# Nanobody design against a Pedobacter response regulator

Target, a response regulator from Pedobacter: MEKKILVIDDNADILELVTMILELDGFEVVSSKNGLETESLVAEHKPDAILLDVLLGNVDGRYLCHLVKSNSETSHIPVIMISASHAARSIQEGYCQPDDFVSKPFDIDDLVFRIRKLL

Starting nanobody (residues numbered sequentially along each chain): QVQLVESGGGLVQAGGSLRLSCAASGSGVRFILMGWYRQAPGKQREVVATSTSRLITRYADSVKGRFTISRDNDKNTVDLQMNNLKPEDTADYYCRAFASGYSSNYEFYWGQGTQVTVSS

In silico complex, binder last:
Amino acid sequence: MEKKILVIDDNADILELVTMILELDGFEVVSSKNGLETESLVAEHKPDAILLDVLLGNVDGRYLCHLVKSNSETSHIPVIMISASHAARSIQEGYCQPDDFVSKPFDIDDLVFRIRKLL
Amino acid sequence: QVQLVESGGGLVQAGGSLRLSCAASGSGVRFILMGWYRQAPGKQREVVATSTSRLITRYADSVKGRFTISRDNDKNTVDLQMNNLKPEDTADYYCRAFASGYSSNYEFYWGQGTQVTVSS
């Protein structure tokens, strides 16, 4: 069964890297630089997991994680948060309850392992 | 600054072999991914093979079993052994690397390319 991954990050090169690696591993990938599209993309594509950057410029990824997890239609979807800072790991309970968290700079092999672990 | 220098392209008969080499240089960067891409005339660039810093390799379906990528982390080199070459493998081959500096800047870098022509 082909799994679909949604990737939200405002860095185009990170999106390209992650998309390429996941597609080579047999995943279908949907990606966006625009965090404001997250809810509509989740509704349209119904991904099996979401990779979500914390710092998205126009919106906080932690808030988007909260929206996904608080919506009964989407709360089952695993969310992995990605951040350039260890401080993001201290996100208060109630803002976001991601299933996993990855620091930037990240090891691409570790990221793929974490995705597979949640699928 | 990051620089990628390719070598090893040329003309070969179908069924033959070539080995491409790429040397990467750059101070203060970490090479997260190194790999080979190709662009045939009139087509988009496509990934051929990649190797992560942990030496995990991935291949496009069209080259699996025929091409082998190898990476040397000490020398920052990535080589592509191409066996059982076919005319459809004719393309410009590009070394590419994804690197991150200490400031978390993430960028892809391209080499200048090397031409591979496979004749029948």
């Amino acid at each position: 069964m082909e799994k679909k991954i949604l990737v939200i990050d405002d860095n185009a090169d990170i999106l390209e890297l992650v998309t390429m690696i996941l597609e080579l591993d047999g995943f279908e990938v949907v990606s966006s630089k625009n965090g404001l599209e997250t809810e509509s993309l989740v509704a349209e594509h119904k991904p099996d997991a979401i990779l979500l950057d914390v710092l998205l410029g126009n919106v906080d990824g932690r808030y988007l994680c909260h929206l996904v997890k608080s919506n009964s239609e989407t709360s089952h979807i695993p969310v992995i948060m990605i951040s350039a800072s260890h401080a993001a790991r201290s996100i208060q309970e109630g803002y976001c309850q991601p299933d996993d968290f990855v620091s930037k700079p990240f090891d691409i092999d570790d990221l793929v392992f974490r995705i597979r672990k949640l699928l | 600054q990051v620089q990628l220098v390719e070598s090893g392209g040329g003309l070969v008969q179908a069924g033959g072999s070539l080995r491409l080499s790429c040397a990467a240089s750059g101070s203060g960067v970490r090479f997260i991914l190194m790999g080979w891409y190709r662009q045939a005339p009139g087509k988009q660039r496509e990934v051929v093979a990649t190797s992560t810093s942990r030496l995990i390799t991935r291949y496009a379906d069209s080259v699996k079993g025929r091409f082998t990528i190898s990476r040397d982390n000490d020398k920052n080199t990535v080589d592509l052994q191409m066996n059982n070459l076919k005319p459809e493998d004719t393309a410009d081959y590009y070394c590419r690397a994804f690197a991150s500096g200490y400031s978390s800047n993430y960028e892809f870098y391209w080499g200048q390319g090397t031409q591979v022509t496979v004749s029948s």

Every structure here, and every verdict on whether binding rises, falls or holds, is computed rather than measured.

## CDR2 and CDR3 beside the target's loops

Assuming the binder acquires R54H, the complex is predicted to be about as stable as before. In CDR2, R54 lies against target D107 and D109 and forms a salt bridge with D107. Histidine hydrogen-bonds to D107 instead and still touches D109, while binder R58 loses its own salt bridge to D109. Neither ion pair seems essential here. The starting design remains the current lead.

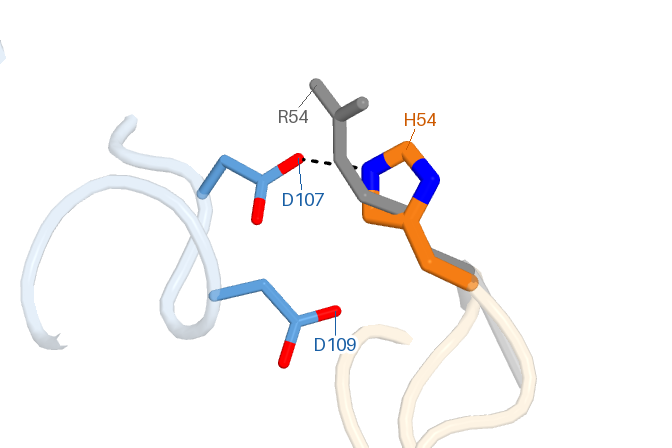
R54H beside target D107 and D109, with the old side chain in gray, the new one in orange and target residues in blue. The close-ups each come from a single predicted structure, whose polar contacts are dashed; only those that persist from model to model count as bonds in the text.

Carrying S104G, the modelled complex appears as stable as the current lead. This CDR3 serine only grazes target P105, and glycine makes no lasting contact. The side chain probably contributes little, and the replacement is not kept.

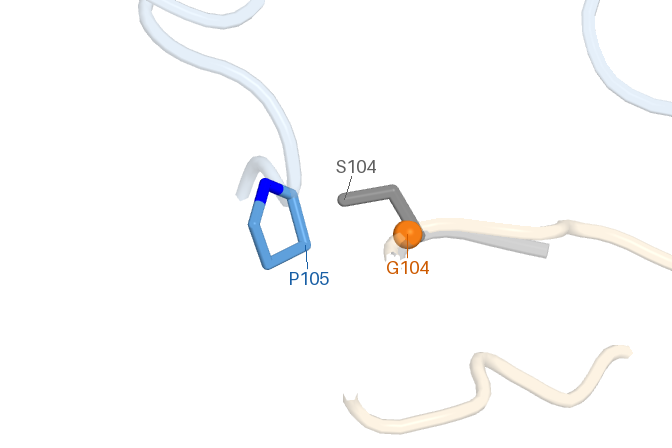
S104G near target P105.

Against the target, the R54Q mutant is predicted to perform on par with the current lead. Glutamine stays against target D107 and D109, trading the salt bridge to D107 for a hydrogen bond. A neutral donor is apparently enough for that carboxylate, but it brings no advantage, so R54 stays.

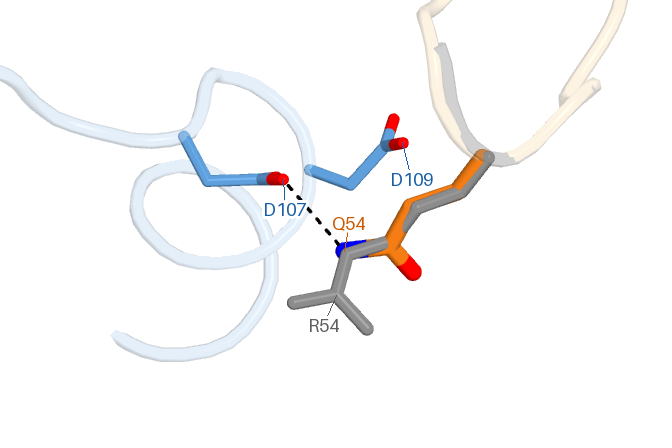
R54Q with target D107 and D109.

E107D in the binder is a probable wash for predicted binding. The CDR3 glutamate just brushes target D13, and the shorter aspartate places its negative charge close to that acid. Repulsion would be a reasonable worry, yet no net penalty shows, perhaps because the contact is marginal. The binder keeps E107.

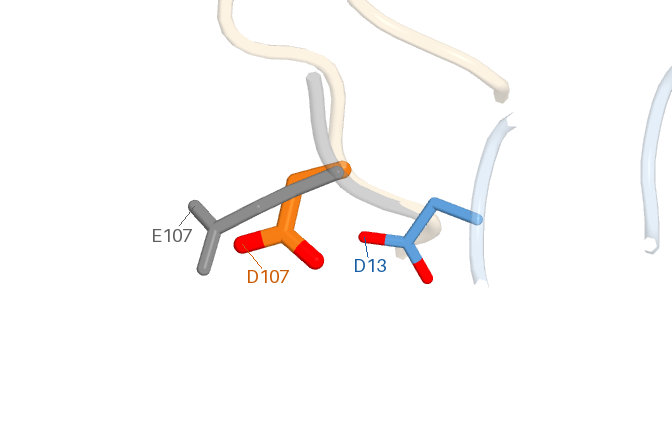
Binder replacement E107D next to target D13.

## CDR1 and CDR2 from target I21 to D109

The binder bearing R58M is predicted to hold the target far less well than the current lead. In CDR2, R58 rests against target I21, L24 and D25 and forms salt bridges with D25 and D109. The mutant yields no reliable bound structure, so its contacts cannot be described. Methionine offers a long nonpolar chain but nothing to pair with the acids, which plausibly accounts for the loss. It is discarded.

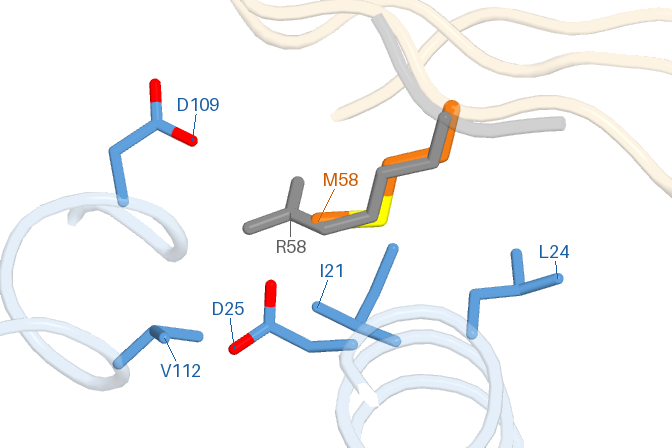
R58M with target I21, L24, D25, D109 and V112.

For I32L, the prediction is enhanced binding. I32 in CDR1 sits against target I108, whereas leucine only skims I108 and F106 of the target. The new contact comes from its neighbor, binder L33, which now reaches I108. Moving the side-chain branch away from the backbone may let the loop settle more comfortably on this nonpolar surface. The I32L mutant becomes the current lead.

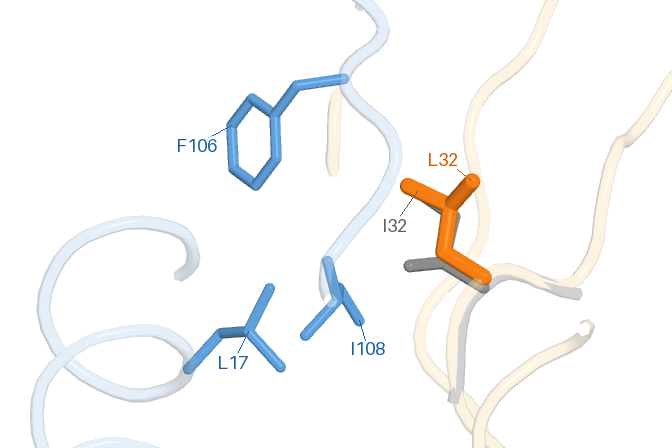
I32L among target L17, F106 and I108.

If this new lead acquires R54H, the complex is expected to keep about the same stability. Histidine again turns the salt bridge with target D107 into a hydrogen bond and preserves contact with D109. The tolerance seen earlier thus holds alongside I32L, and the current lead is unchanged.

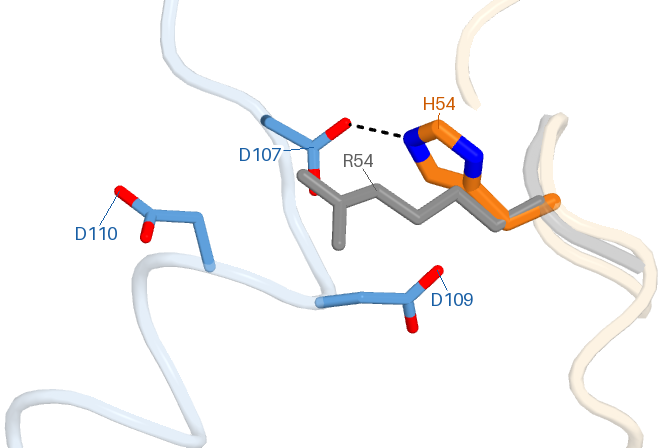
R54H in the I32L background, with target D107, D109 and D110.

With R58K, the modelled complex appears far less stable than the current lead. Lysine retains the salt bridge to target D25 and the contact with L24, but it no longer lies against I21 and D25 or pairs with D109. Positive charge alone is evidently insufficient. Since the D109 bridge disappeared harmlessly in the first R54H mutant, arginine's value more likely lies in combining charge with the reach and broad, flat end that cover this patch. R58 stays.

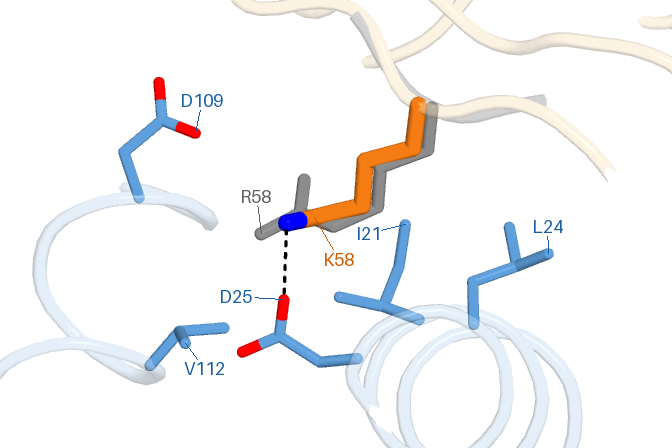
R58K with target I21, L24, D25, D109 and V112.

## CDR3 around target E16

The R96T mutant is predicted to outperform the current lead. R96 in CDR3 forms a salt bridge with target E16, while threonine has no persistent contact with the target. However, framework R45 of the binder takes over the pairing with E16. Binder L33 also gains contact with target M20, and the backbone of binder Y106 hydrogen-bonds to target N11. Removing a bulky side chain may let the surrounding surface seat better, at little cost because the acid finds another partner. R96T joins I32L in the current lead.

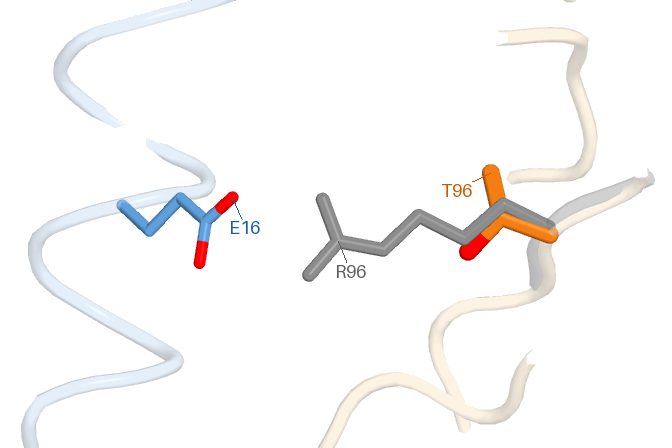
R96T near target E16.

Binder replacement F108Y is a probable impairment to predicted binding. Both rings lie against target D13, E16 and L17, and this CDR3 position keeps its backbone hydrogen bond to D13. The losses are elsewhere, and they are exactly the contacts that arrived with R96T: binder L33 with target M20, binder R45 with target E16, and binder Y106 with target N11. The added hydroxyl may disturb that seating, so phenylalanine is retained.

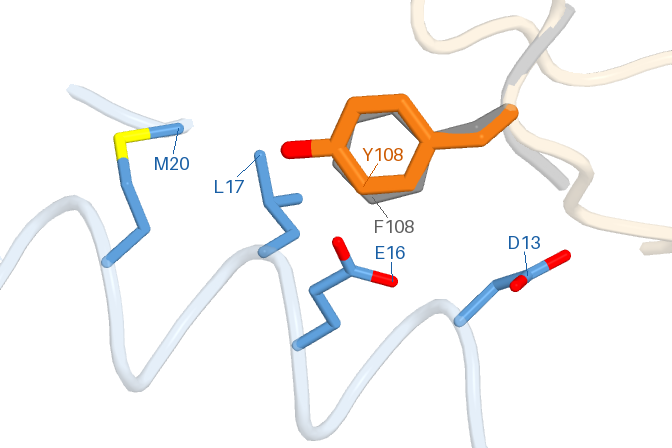
Binder replacement F108Y with target D13, E16, L17 and M20.

## CDR2 and CDR3 along target K104 to D109

Bearing R54I, the binder is expected to grip the target much more weakly than the current lead. Isoleucine still touches target D109 but loses all contact with D107, including the salt bridge. The backbone hydrogen bond from binder Y106 to target N11 also goes. Unlike histidine and glutamine, isoleucine cannot donate a side-chain hydrogen bond, which suggests that this acidic spot needs a polar partner even if it can do without a charged one. The replacement is dropped.

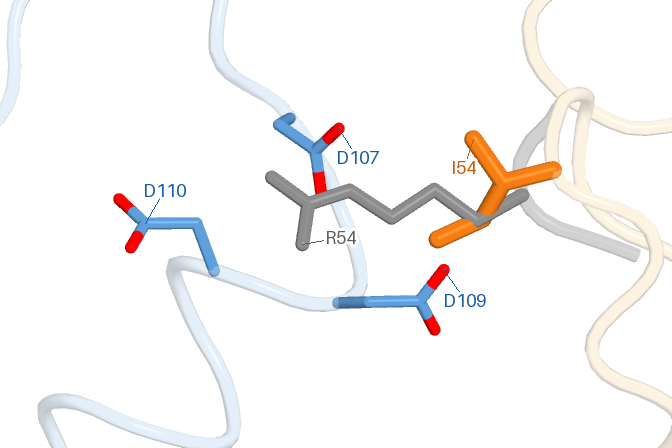
R54I beside target D107, D109 and D110.

The predicted call on I56F is no real change in binding. This CDR2 residue touches target D109 as either isoleucine or phenylalanine. The larger ring finds no further partner, which may be why its extra nonpolar surface earns nothing. I56 remains in the current lead.

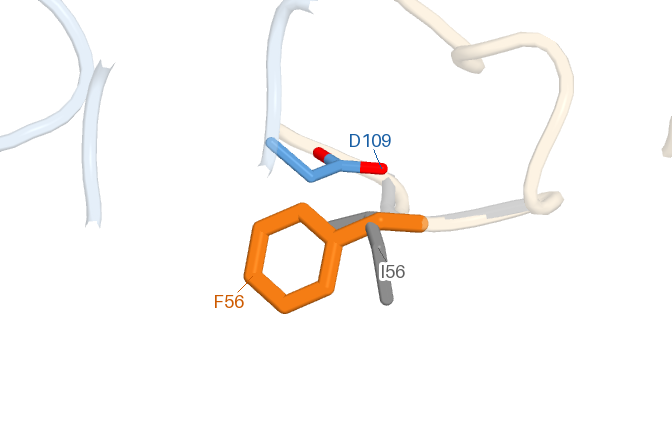
I56F against target D109.

Once the binder acquires Y106M, the complex is predicted to be more stable. The CDR3 tyrosine lies against target I14, K104 and P105, with a backbone hydrogen bond to N11. Methionine preserves all of this and also reaches target F106, while binder S100 comes to rest on P105. Binder L33 loses contact with target L17, and binder R54 no longer presses against D107, though their salt bridge survives. A flexible nonpolar chain probably follows this surface better than a rigid ring. Y106M is carried forward with I32L and R96T.

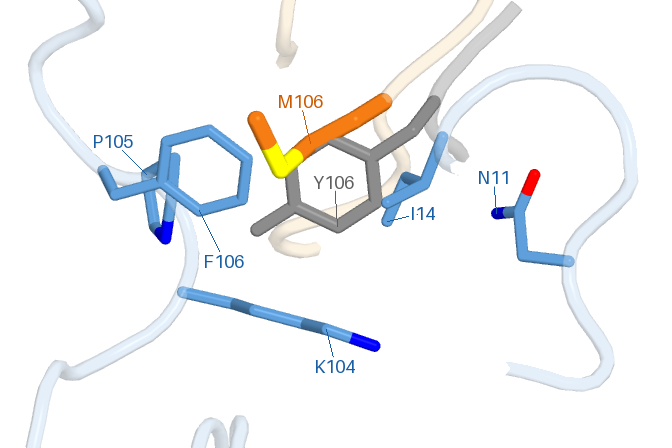
Binder replacement Y106M with target N11, I14, K104, P105 and F106.

Carrying I56R, the modelled complex looks about as stable as the current lead. Arginine touches target D109 just as isoleucine does, but forms no salt bridge despite the opposite charges. With a branched, an aromatic and a basic side chain all faring alike, this position seems permissive. The replacement is not adopted.

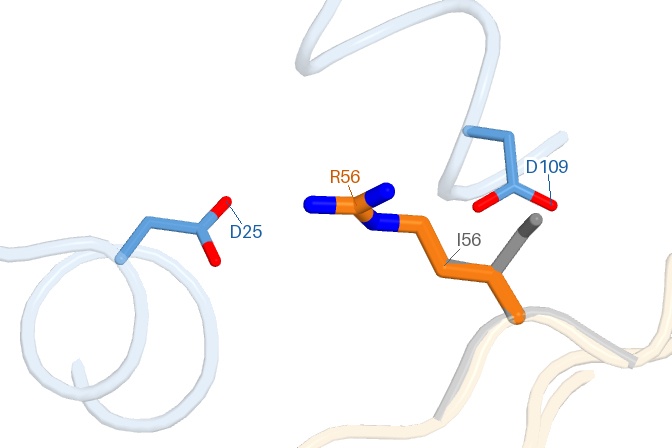
I56R with target D25 and D109.

Against the target, the T52R mutant is predicted to perform far worse than the current lead. T52 in CDR2 fits against target I108 and D109 and hydrogen-bonds to D109. Arginine keeps the I108 contact, reaches I21 and forms salt bridges with D25 and D109. Meanwhile, binder R58 stops lying against target I21 and D25, and binder E107 loses contact with target D13. The new arginine probably crowds the site that R58 occupies, so its attractive contacts come at the expense of an important neighbor. T52 stays.

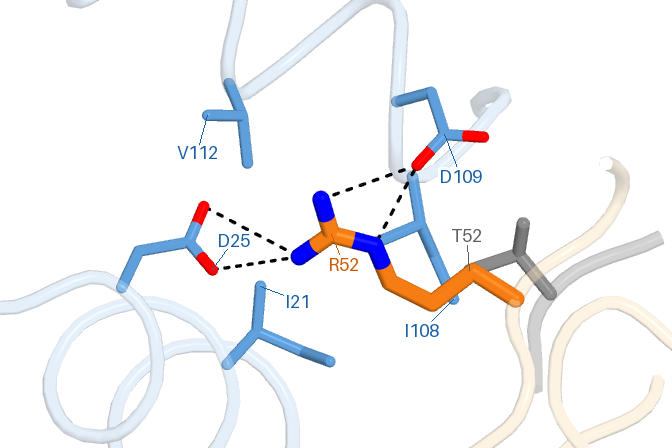
T52R among target I21, D25, I108, D109 and V112.

R54N is likely a wash for predicted binding. Asparagine gives up the salt bridge with target D107, but hydrogen-bonds to both D107 and D109 and stays against D109. This fits the inference that binder position 54 needs a donor more than a charge. The current lead keeps its arginine.

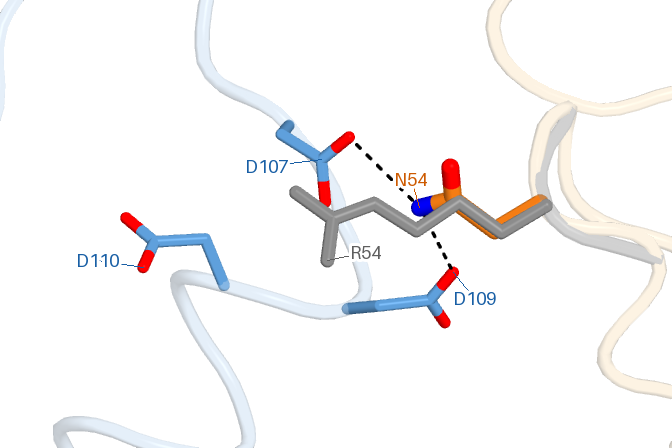
R54N with target D107, D109 and D110.

## The whole interface

The best design overall is I32L+R96T+Y106M. It is predicted to bind far better than the starting nanobody, and its interface is modelled with confidence.

Its sequence: QVQLVESGGGLVQAGGSLRLSCAASGSGVRFLLMGWYRQAPGKQREVVATSTSRLITRYADSVKGRFTISRDNDKNTVDLQMNNLKPEDTADYYCTAFASGYSSNMEFYWGQGTQVTVSS

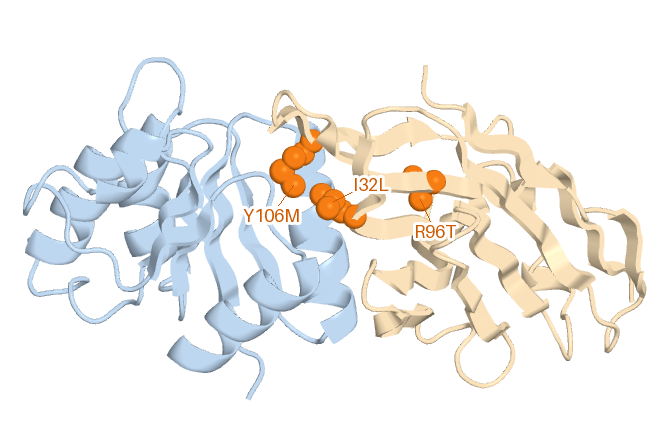
The final complex, with the target in pale blue, the binder in pale orange and the side chains that differ from the start as orange spheres.

The predictions favor nonpolar cover for the target's helical face. Binder L33, Y37, V47 and T50 gather around target M20, with L33 also reaching I21 and I108, and binder F98 and F108 cover target L17. Of these, only position 108 is tested, and there phenylalanine is preferred to tyrosine. Methionine at binder position 106 suits the patch formed by target I14, P105 and F106, while the CDR3 backbone hydrogen-bonds to target N11 and D13. Leucine at binder position 32 and threonine at 96 seem to help indirectly, by letting other residues engage, including binder R45 with target E16.

Among the target's acids, the predictions favor specific partners over added positive charge. Binder position 58 wants arginine across target I21, L24 and D25, and neither lysine nor methionine substitutes. Binder position 52 does better with a small threonine bonding to target D109 than with a competing arginine. Binder position 54 wants a hydrogen-bond donor for target D107, with arginine, histidine, glutamine and asparagine all serving, whereas nonpolar isoleucine is to be avoided. Binder positions 56, 104 and 107 tolerate the replacements tried but gain nothing from them. On this target, a new salt bridge is not worth displacing a well-seated neighbor.